User: A lone tryptophan sits among small alanines on a helix of my target, a bacterial DUF433 domain-containing protein. I want to go through mutations in a minibinder aimed at that surface.

Target: MAFDRISVDPDICQGQPTIRGTRITVAVILRMIASGMTPQEIAQDYPELTEEDVRQAAAYGAWLASEQSRPYPS

Starting binder: SRELALRLVELFEEAIEAVREDKGPDLEEYEEAVEFAVRLIKEGEYDLVAGIIAYLYLELVEIAEEDDEEIDEETEEALEDLREALREFAEQ

Predicted starting complex, target first:
């Protein structure tokens, strides 16, 4: 799976994942989705986003959670 | 896929119940999220389901680790099963 719309840059939003070319973080997008917003509604609120950007942010969030969610040392 | 998204919702419900019984948090918001996720599955929006579950999974982990008390073994297993399902979804 490719996340070609996701950018991670230490100088942008303190290294938080964002949509490429924007300062909109994956975390913000996930919060909006969890509150019941559709990709269409999100794209209306943030015209720089496409519905595909929102869908990639959701898939990226799932991958990231699966990699980070076990803070216990091995 | 639909099967993986349905599995995410099922495992999330199990994790909610386990955390509720162990720690006793207010589950109203999570129950509403389950209902929304079910509707998204019917609409074929599987990536959105994964995103919601991932976000709320991280919140559940924080709740489960909130005190010094040992996490219930059933709660730990439910959260781990959910994490593995999220990873499996991301790898397809």
């Amino acid at each position: 799976m490719a996340f070609d719309r996701i950018s991670v840059d230490p100088d942008i939003c303190q290294g938080q994942p964002t949509i490429r070319g924007t300062r909109i973080t994956v975390a913000v997008i996930l919060r909006m989705i969890a509150s019941g917003m559709t990709p269409q509604e999100i794209a209306q609120d943030y015209p720089e986003l496409t519905e595909e950007d929102v869908r990639q942010a959701a898939a990226y969030g799932a991958w990231l959670a699966s990699e980070q969610s076990r803070p216990y040392p091995s | 896929s639909r099967e993986l998204a349905l599995r995410l919702v099922e495992l999330f419900e199990e994790a909610i119940e386990a955390v509720r019984e162990d720690k006793g948090p207010d589950l109203e918001e999570y129950e509403e999220a389950v209902e929304f996720a079910v509707r998204l599955i019917k609409e074929g929006e599987y990536d959105l389901v994964a995103g919601i579950i991932a976000y709320l999974y991280l919140e559940l982990v924080e709740i489960a680790e909130e005190d010094d008390e040992e996490i219930d073994e059933e709660t730990e297993e439910a959260l781990e099963d959910l994490r593995e399902a999220l990873r499996e979804f991301a790898e397809q």

Model: The structures and the effects on binding are all computed from a model of the interface, and none is measured. Each candidate is compared with its parent, the best design up to that point.

User: Do phenylalanine in place of the binder's Asp47 and Glu65, and isoleucine in place of Arg83, improve recognition?

Model: No, predicted recognition worsens greatly, and no reliable complex emerges. Arg83 hydrogen-bonds to the backbone of target Ser66, which isoleucine's side chain cannot do. The two acids only graze the target, but any of the mutations could be responsible.

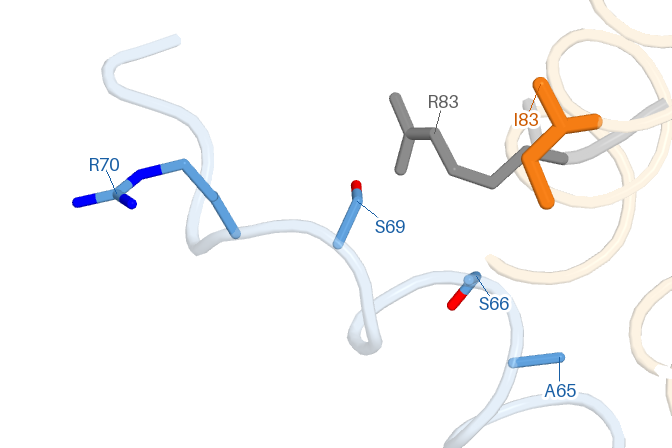
Isoleucine in place of Arg83 near target Ser66 and Ser69, with the old side chain gray, the new one orange and target residues blue. Only one of the repeated predictions is pictured each time, with dashes for its possible hydrogen bonds; the text counts only contacts that most of the models share.

User: Would aspartate in place of Gly51 bind less well than the parent?

Model: Yes, far less well by prediction, with no dependable pose. Gly51, on the binder's third helix, lies close to target Leu30 and Ala58. That nonpolar spot probably has little room for a charged side chain.

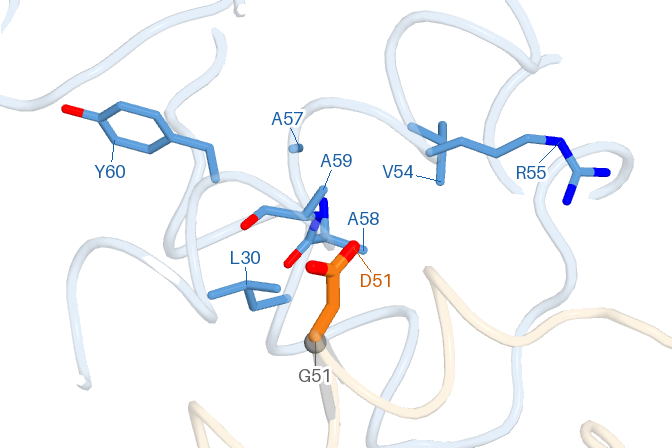
Aspartate in place of Gly51, overlaid on the parent's pose near target Leu30 and Ala58.

User: What is your verdict on lysine in place of Arg87 with valine in place of Ala90?

Model: Favourable; predicted binding goes up, and this becomes the parent. On the fourth helix, Val90 keeps alanine's contact with target Trp63 and also reaches Ala62, while Lys87 loosens against target Ser66. Fuller nonpolar packing may explain the gain, though neither mutation is seen alone.

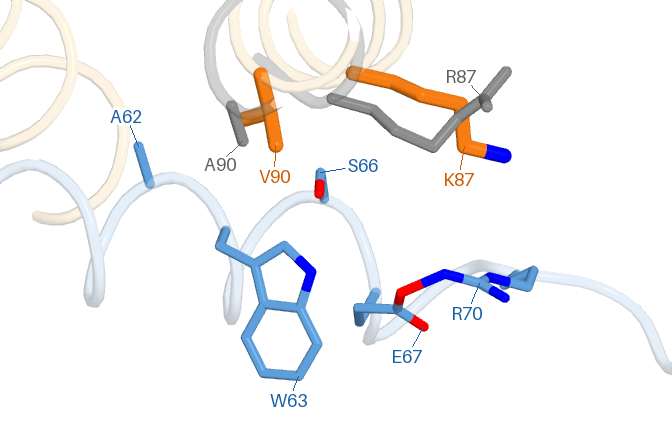
Valine in place of Ala90 and lysine in place of Arg87, beside target Ala62, Trp63 and Ser66.

User: Should tryptophan in place of Ile52 be avoided?

Model: Yes, predicted binding drops sharply, and the model cannot place the binder with confidence. Ile52 nestles against target Ile33 and Ala34, where the large indole ring is probably too bulky.

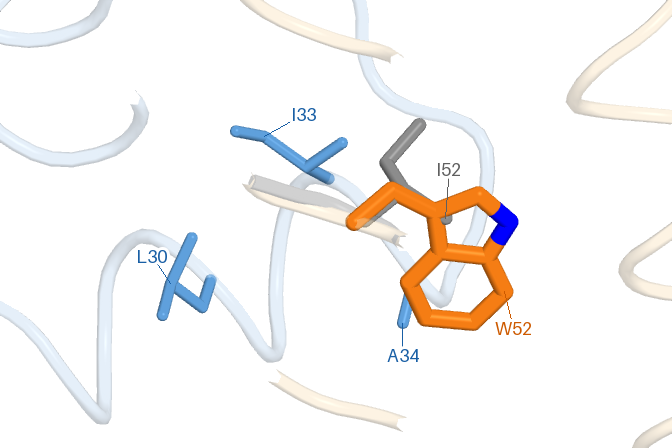
Tryptophan in place of Ile52, with target Leu30, Ile33 and Ala34.

User: Does valine in place of Leu48 improve recognition?

Model: Yes, modelled recognition improves greatly, making this the parent. Leu48, on the third helix, rests on target Pro39 and Arg55; valine rests on Pro39 and Ile33. The shorter side chain may let the binder seat more snugly, since its Phe36 now also reaches target Met37 and Thr38. The gain comes despite binder Glu45 approaching the like-charged target Glu51.

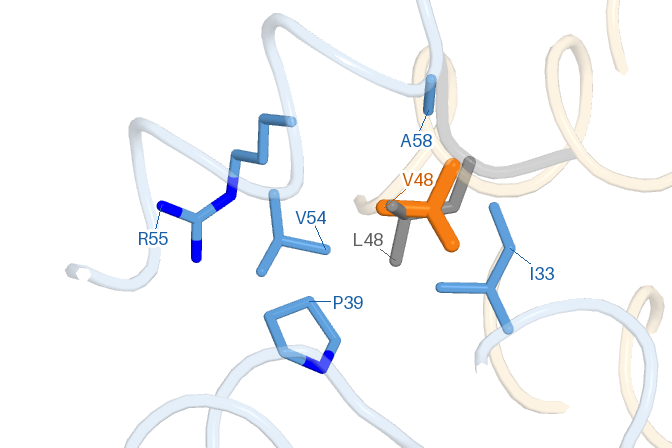
Valine in place of Leu48, among target Ile33, Pro39 and Arg55.

User: Would isoleucine in place of Phe36 and Glu65, with valine in place of Leu86, bind less well?

Model: Yes, far less well in the prediction, which finds no trustworthy pose. Phe36, on the second helix, covers the target's Gly36 to Thr38 loop, Glu65 meets target Pro71, and Leu86 brushes target Ser66. Losing the ring is a plausible but unisolated cause.

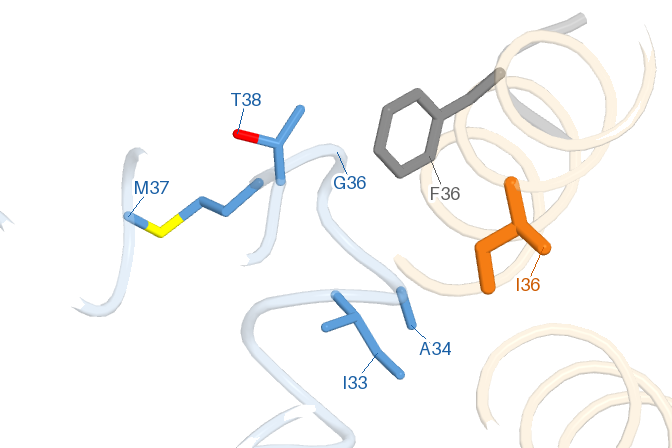
Isoleucine in place of Phe36, overlaid on the parent's pose by target Gly36, Met37 and Thr38.

User: How do you judge tryptophan in place of Ala50, leucine in place of Ala54 and isoleucine in place of Glu65?

Model: Very unfavourably; computed binding falls steeply, leaving no credible complex. Both binder alanines face target Ala62, so larger residues may push the helices apart. Replacing Glu65, beside target Pro71, could also contribute.

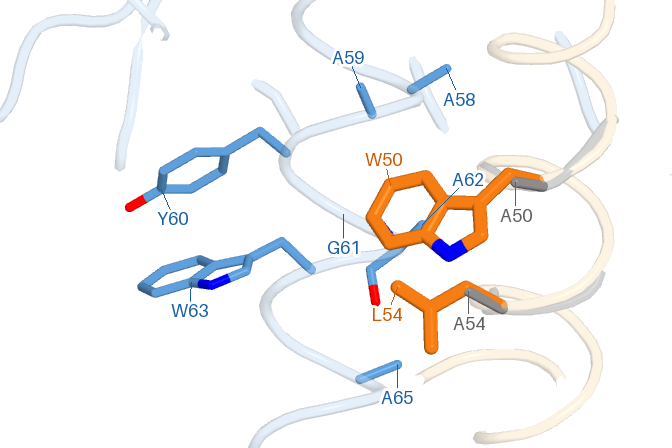
Tryptophan in place of Ala50 and leucine in place of Ala54, overlaid on the parent's pose near target Ala58 and Ala62.

User: Should glutamine in place of Phe36 be avoided?

Model: Yes, expected binding drops heavily. Glutamine hydrogen-bonds to the backbone of target Ile33 and Met37 but gives up packing on Met37 and Thr38, and binder Val48 leaves target Pro39. The new bonds apparently cannot replace the ring's broad nonpolar face.

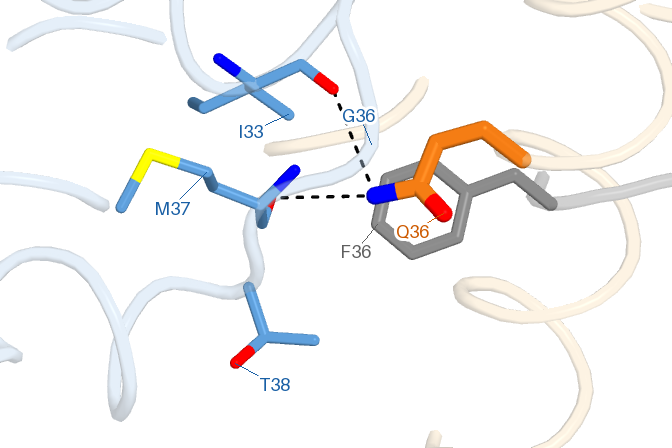
Glutamine in place of Phe36, beside target Ile33, Gly36 and Met37.

User: Do proline in place of Asp26, glutamate in place of Tyr55 and lysine in place of Ile71 improve recognition?

Model: Yes, predicted recognition improves, and all three carry forward. Glu55 keeps tyrosine's packing on target Leu30 and Ala34 but loses Arg31, while Pro26 and Lys71 sit in loops without steady target contact. The contacts don't explain the gain.

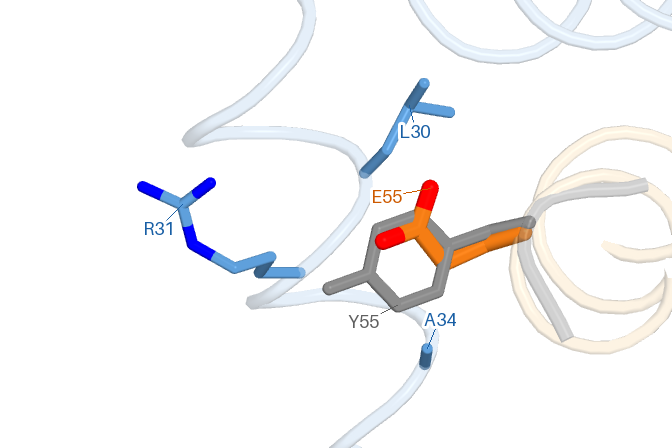
Glutamate in place of Tyr55, with target Leu30, Arg31 and Ala34.

User: Would glycine in place of Ala54 with phenylalanine in place of Leu58 bind less well?

Model: No, about as well by prediction, so the parent stays. Phe58 spreads beyond leucine's partner, target Ala65, to Leu64 and Gln68 through Arg70, and binder Lys87 gains a salt bridge with target Glu67. But Gly54 loses its packing on target Ala62 and binder Glu55 leaves target Ala34, so gains and losses may cancel.

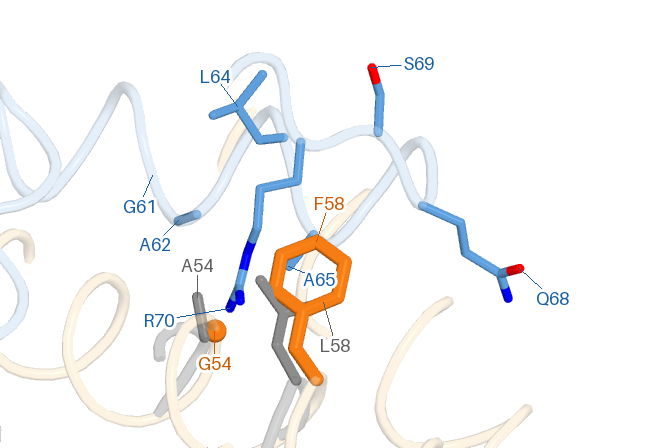
Phenylalanine in place of Leu58 and glycine in place of Ala54, along target Ala62, Ala65 and Gln68.

User: What is your verdict on valine in place of Asp47, isoleucine in place of Leu86 and aspartate in place of Glu88?

Model: Unfavourable; modelled binding goes down. Val47 adds target Arg55 to its Ala59 contact, Ile86 settles onto target Ala62 and Ser66, and position 88 stays clear. However, binder Ile52 and Glu55 both lose target Ala34, which may outweigh the new packing.

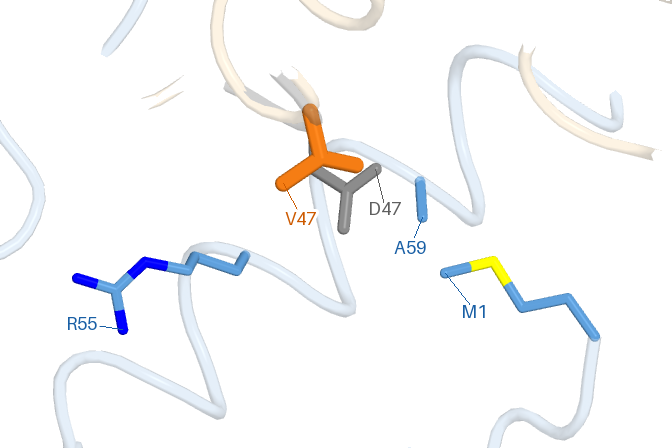
Valine in place of Asp47, near target Arg55 and Ala59.

User: Should arginine in place of Phe36 be avoided?

Model: Yes, predicted binding drops. Arginine hydrogen-bonds to the backbone of target Ala34 and still touches Gly36, but no longer covers Met37 and Thr38, and binder Ile52 slips off target Ala34. As with glutamine, polar bonding seems a poor trade for the ring.

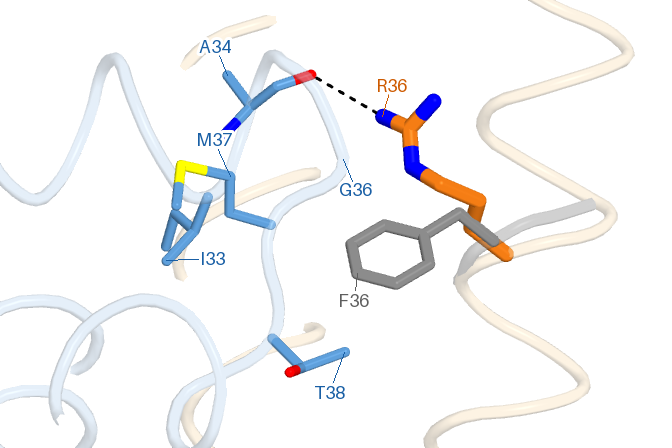
Arginine in place of Phe36, beside target Ala34, Gly36 and Met37.

User: Does serine in place of Glu62 improve recognition?

Model: No; computed recognition is essentially unaffected, and the parent stands. This position is on the binder's third helix, but neither side chain steadily touches the target.

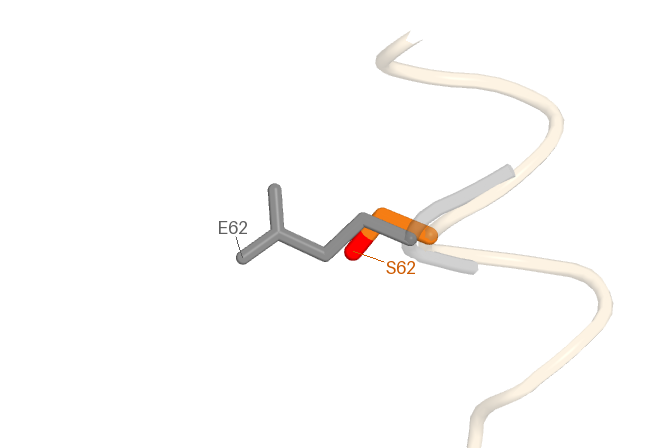
Serine in place of Glu62, with no target residue near enough to draw.

User: Would glutamine in place of Ile52, phenylalanine in place of Leu58 and tyrosine in place of Leu86 bind less well?

Model: Yes, far less well as modelled, and in a different pose. Gln52 loses target Ile33 and Ala34, Phe58 moves from target Ala65 to Arg31, Met32 and Ser35, and Tyr86 lands on target Val28 and Tyr46. Phe58 is tolerated alongside Gly54, so suspicion falls more on the other two.

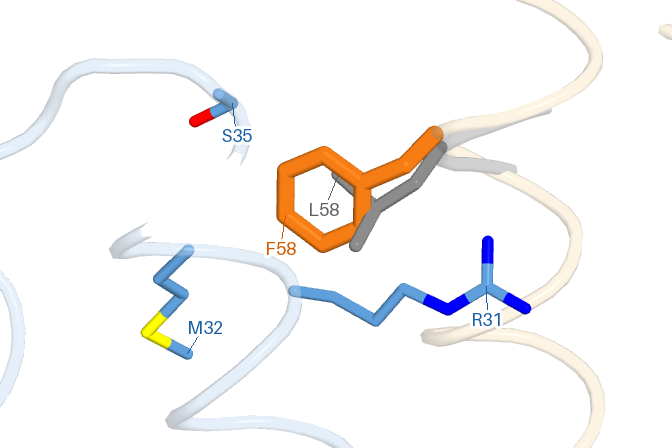
Phenylalanine in place of Leu58 by target Arg31, Met32 and Ser35, with the old binder overlaid on the new pose.

User: How do you rate glutamine in place of Asp68?

Model: Neutral; predicted binding is flat, so it is not kept. This binder loop position makes no lasting target contact with either residue.

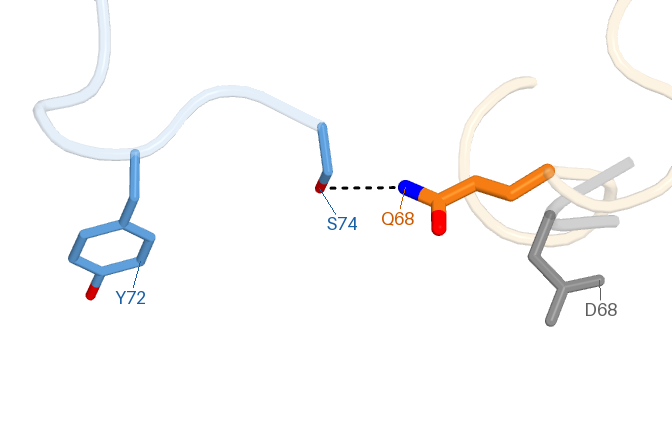
Glutamine in place of Asp68, with target Tyr72 and Ser74.

User: Should I avoid combining glutamine in place of Phe36, leucine in place of Glu55 and glycine in place of Asp68?

Model: Yes, expected binding drops steeply. Gln36 again trades loop packing for backbone hydrogen bonds, Leu55 swaps target Ala34 for Arg31, and Gly68 stays clear. Binder Glu59 gains a salt bridge with target Arg31, but Val48 and Arg83 lose packing on target Pro39 and Ser66. Gln36, damaging alone, could account for the fall.

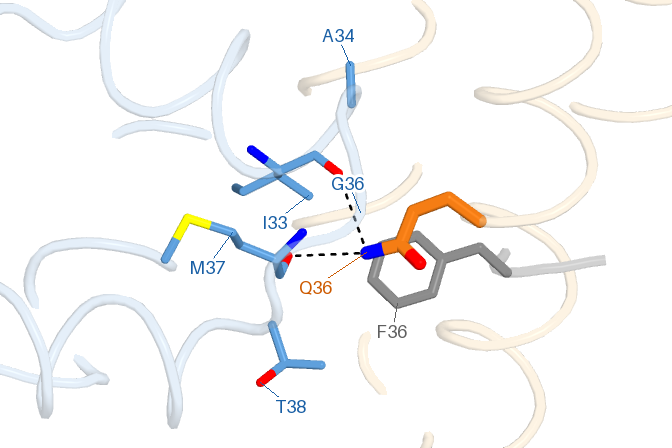
Glutamine in place of Phe36, near target Ile33, Gly36 and Met37.

User: Do tyrosine in place of Phe36 and Lys87, and glutamine in place of Glu55, improve recognition?

Model: No, predicted recognition worsens greatly. Tyr36 hydrogen-bonds to the backbone of target Gly36 and Met37 but loses packing on Met37 and Thr38. Gln55 only skims target Leu30 and Arg31, binder Ile52 loses target Ala34, and Tyr87 keeps target Ser66. Even an added hydroxyl may unseat the ring, though no mutation is isolated here.

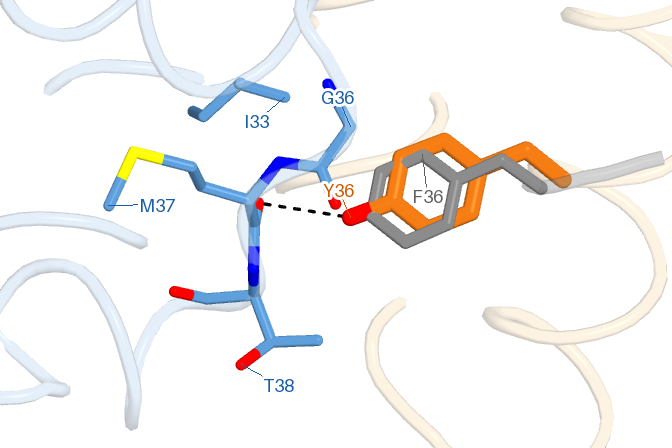
Tyrosine in place of Phe36, beside target Gly36, Met37 and Thr38.

User: Which design comes out best?

Model: The current parent, carrying Pro26, Val48, Glu55, Lys71, Lys87 and Val90. It is predicted to bind far better than the starting design, with a confidently modelled interface.

Final binder: SRELALRLVELFEEAIEAVREDKGPPLEEYEEAVEFAVRLIKEGEYDVVAGIIAELYLELVEIAEEDDEEKDEETEEALEDLREALKEFVEQ

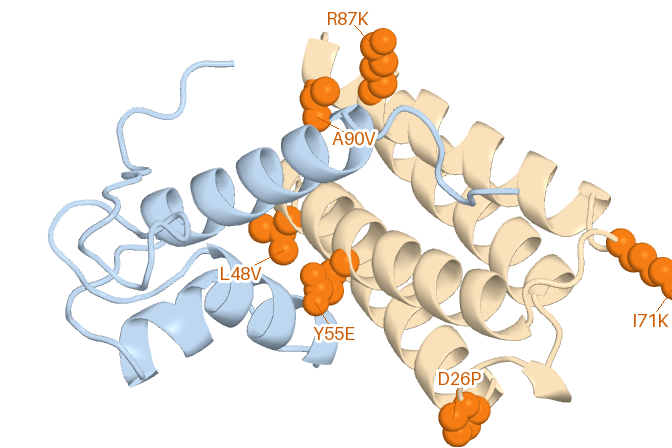
The final complex, with the target pale blue, the binder pale orange and side chains changed from the start as orange spheres.

User: What does this target want from a binder?

Model: The predictions favour close, mostly nonpolar packing. They prefer phenylalanine at binder position 36, over the target's Gly36 to Thr38 loop, and compact branched residues, Val48 and Ile52, against target Ile33, Ala34 and Pro39. Small residues seem to suit positions 50, 51 and 54, while Leu58 meets target Ala65 and Val90 meets target Ala62 and Trp63.

The best model also keeps binder Glu55 on target Leu30 and Ala34, Glu45 in a salt bridge with target Arg55, and Arg83 hydrogen-bonded to the backbone of target Ser66, though none is tested alone. Binder positions 62 and 68 appear tolerant.

The predictions disfavour polar replacements for Phe36, aspartate at 51 and tryptophan at 52, and extra contacts elsewhere do not reliably help when the grip on target Ala34 is lost.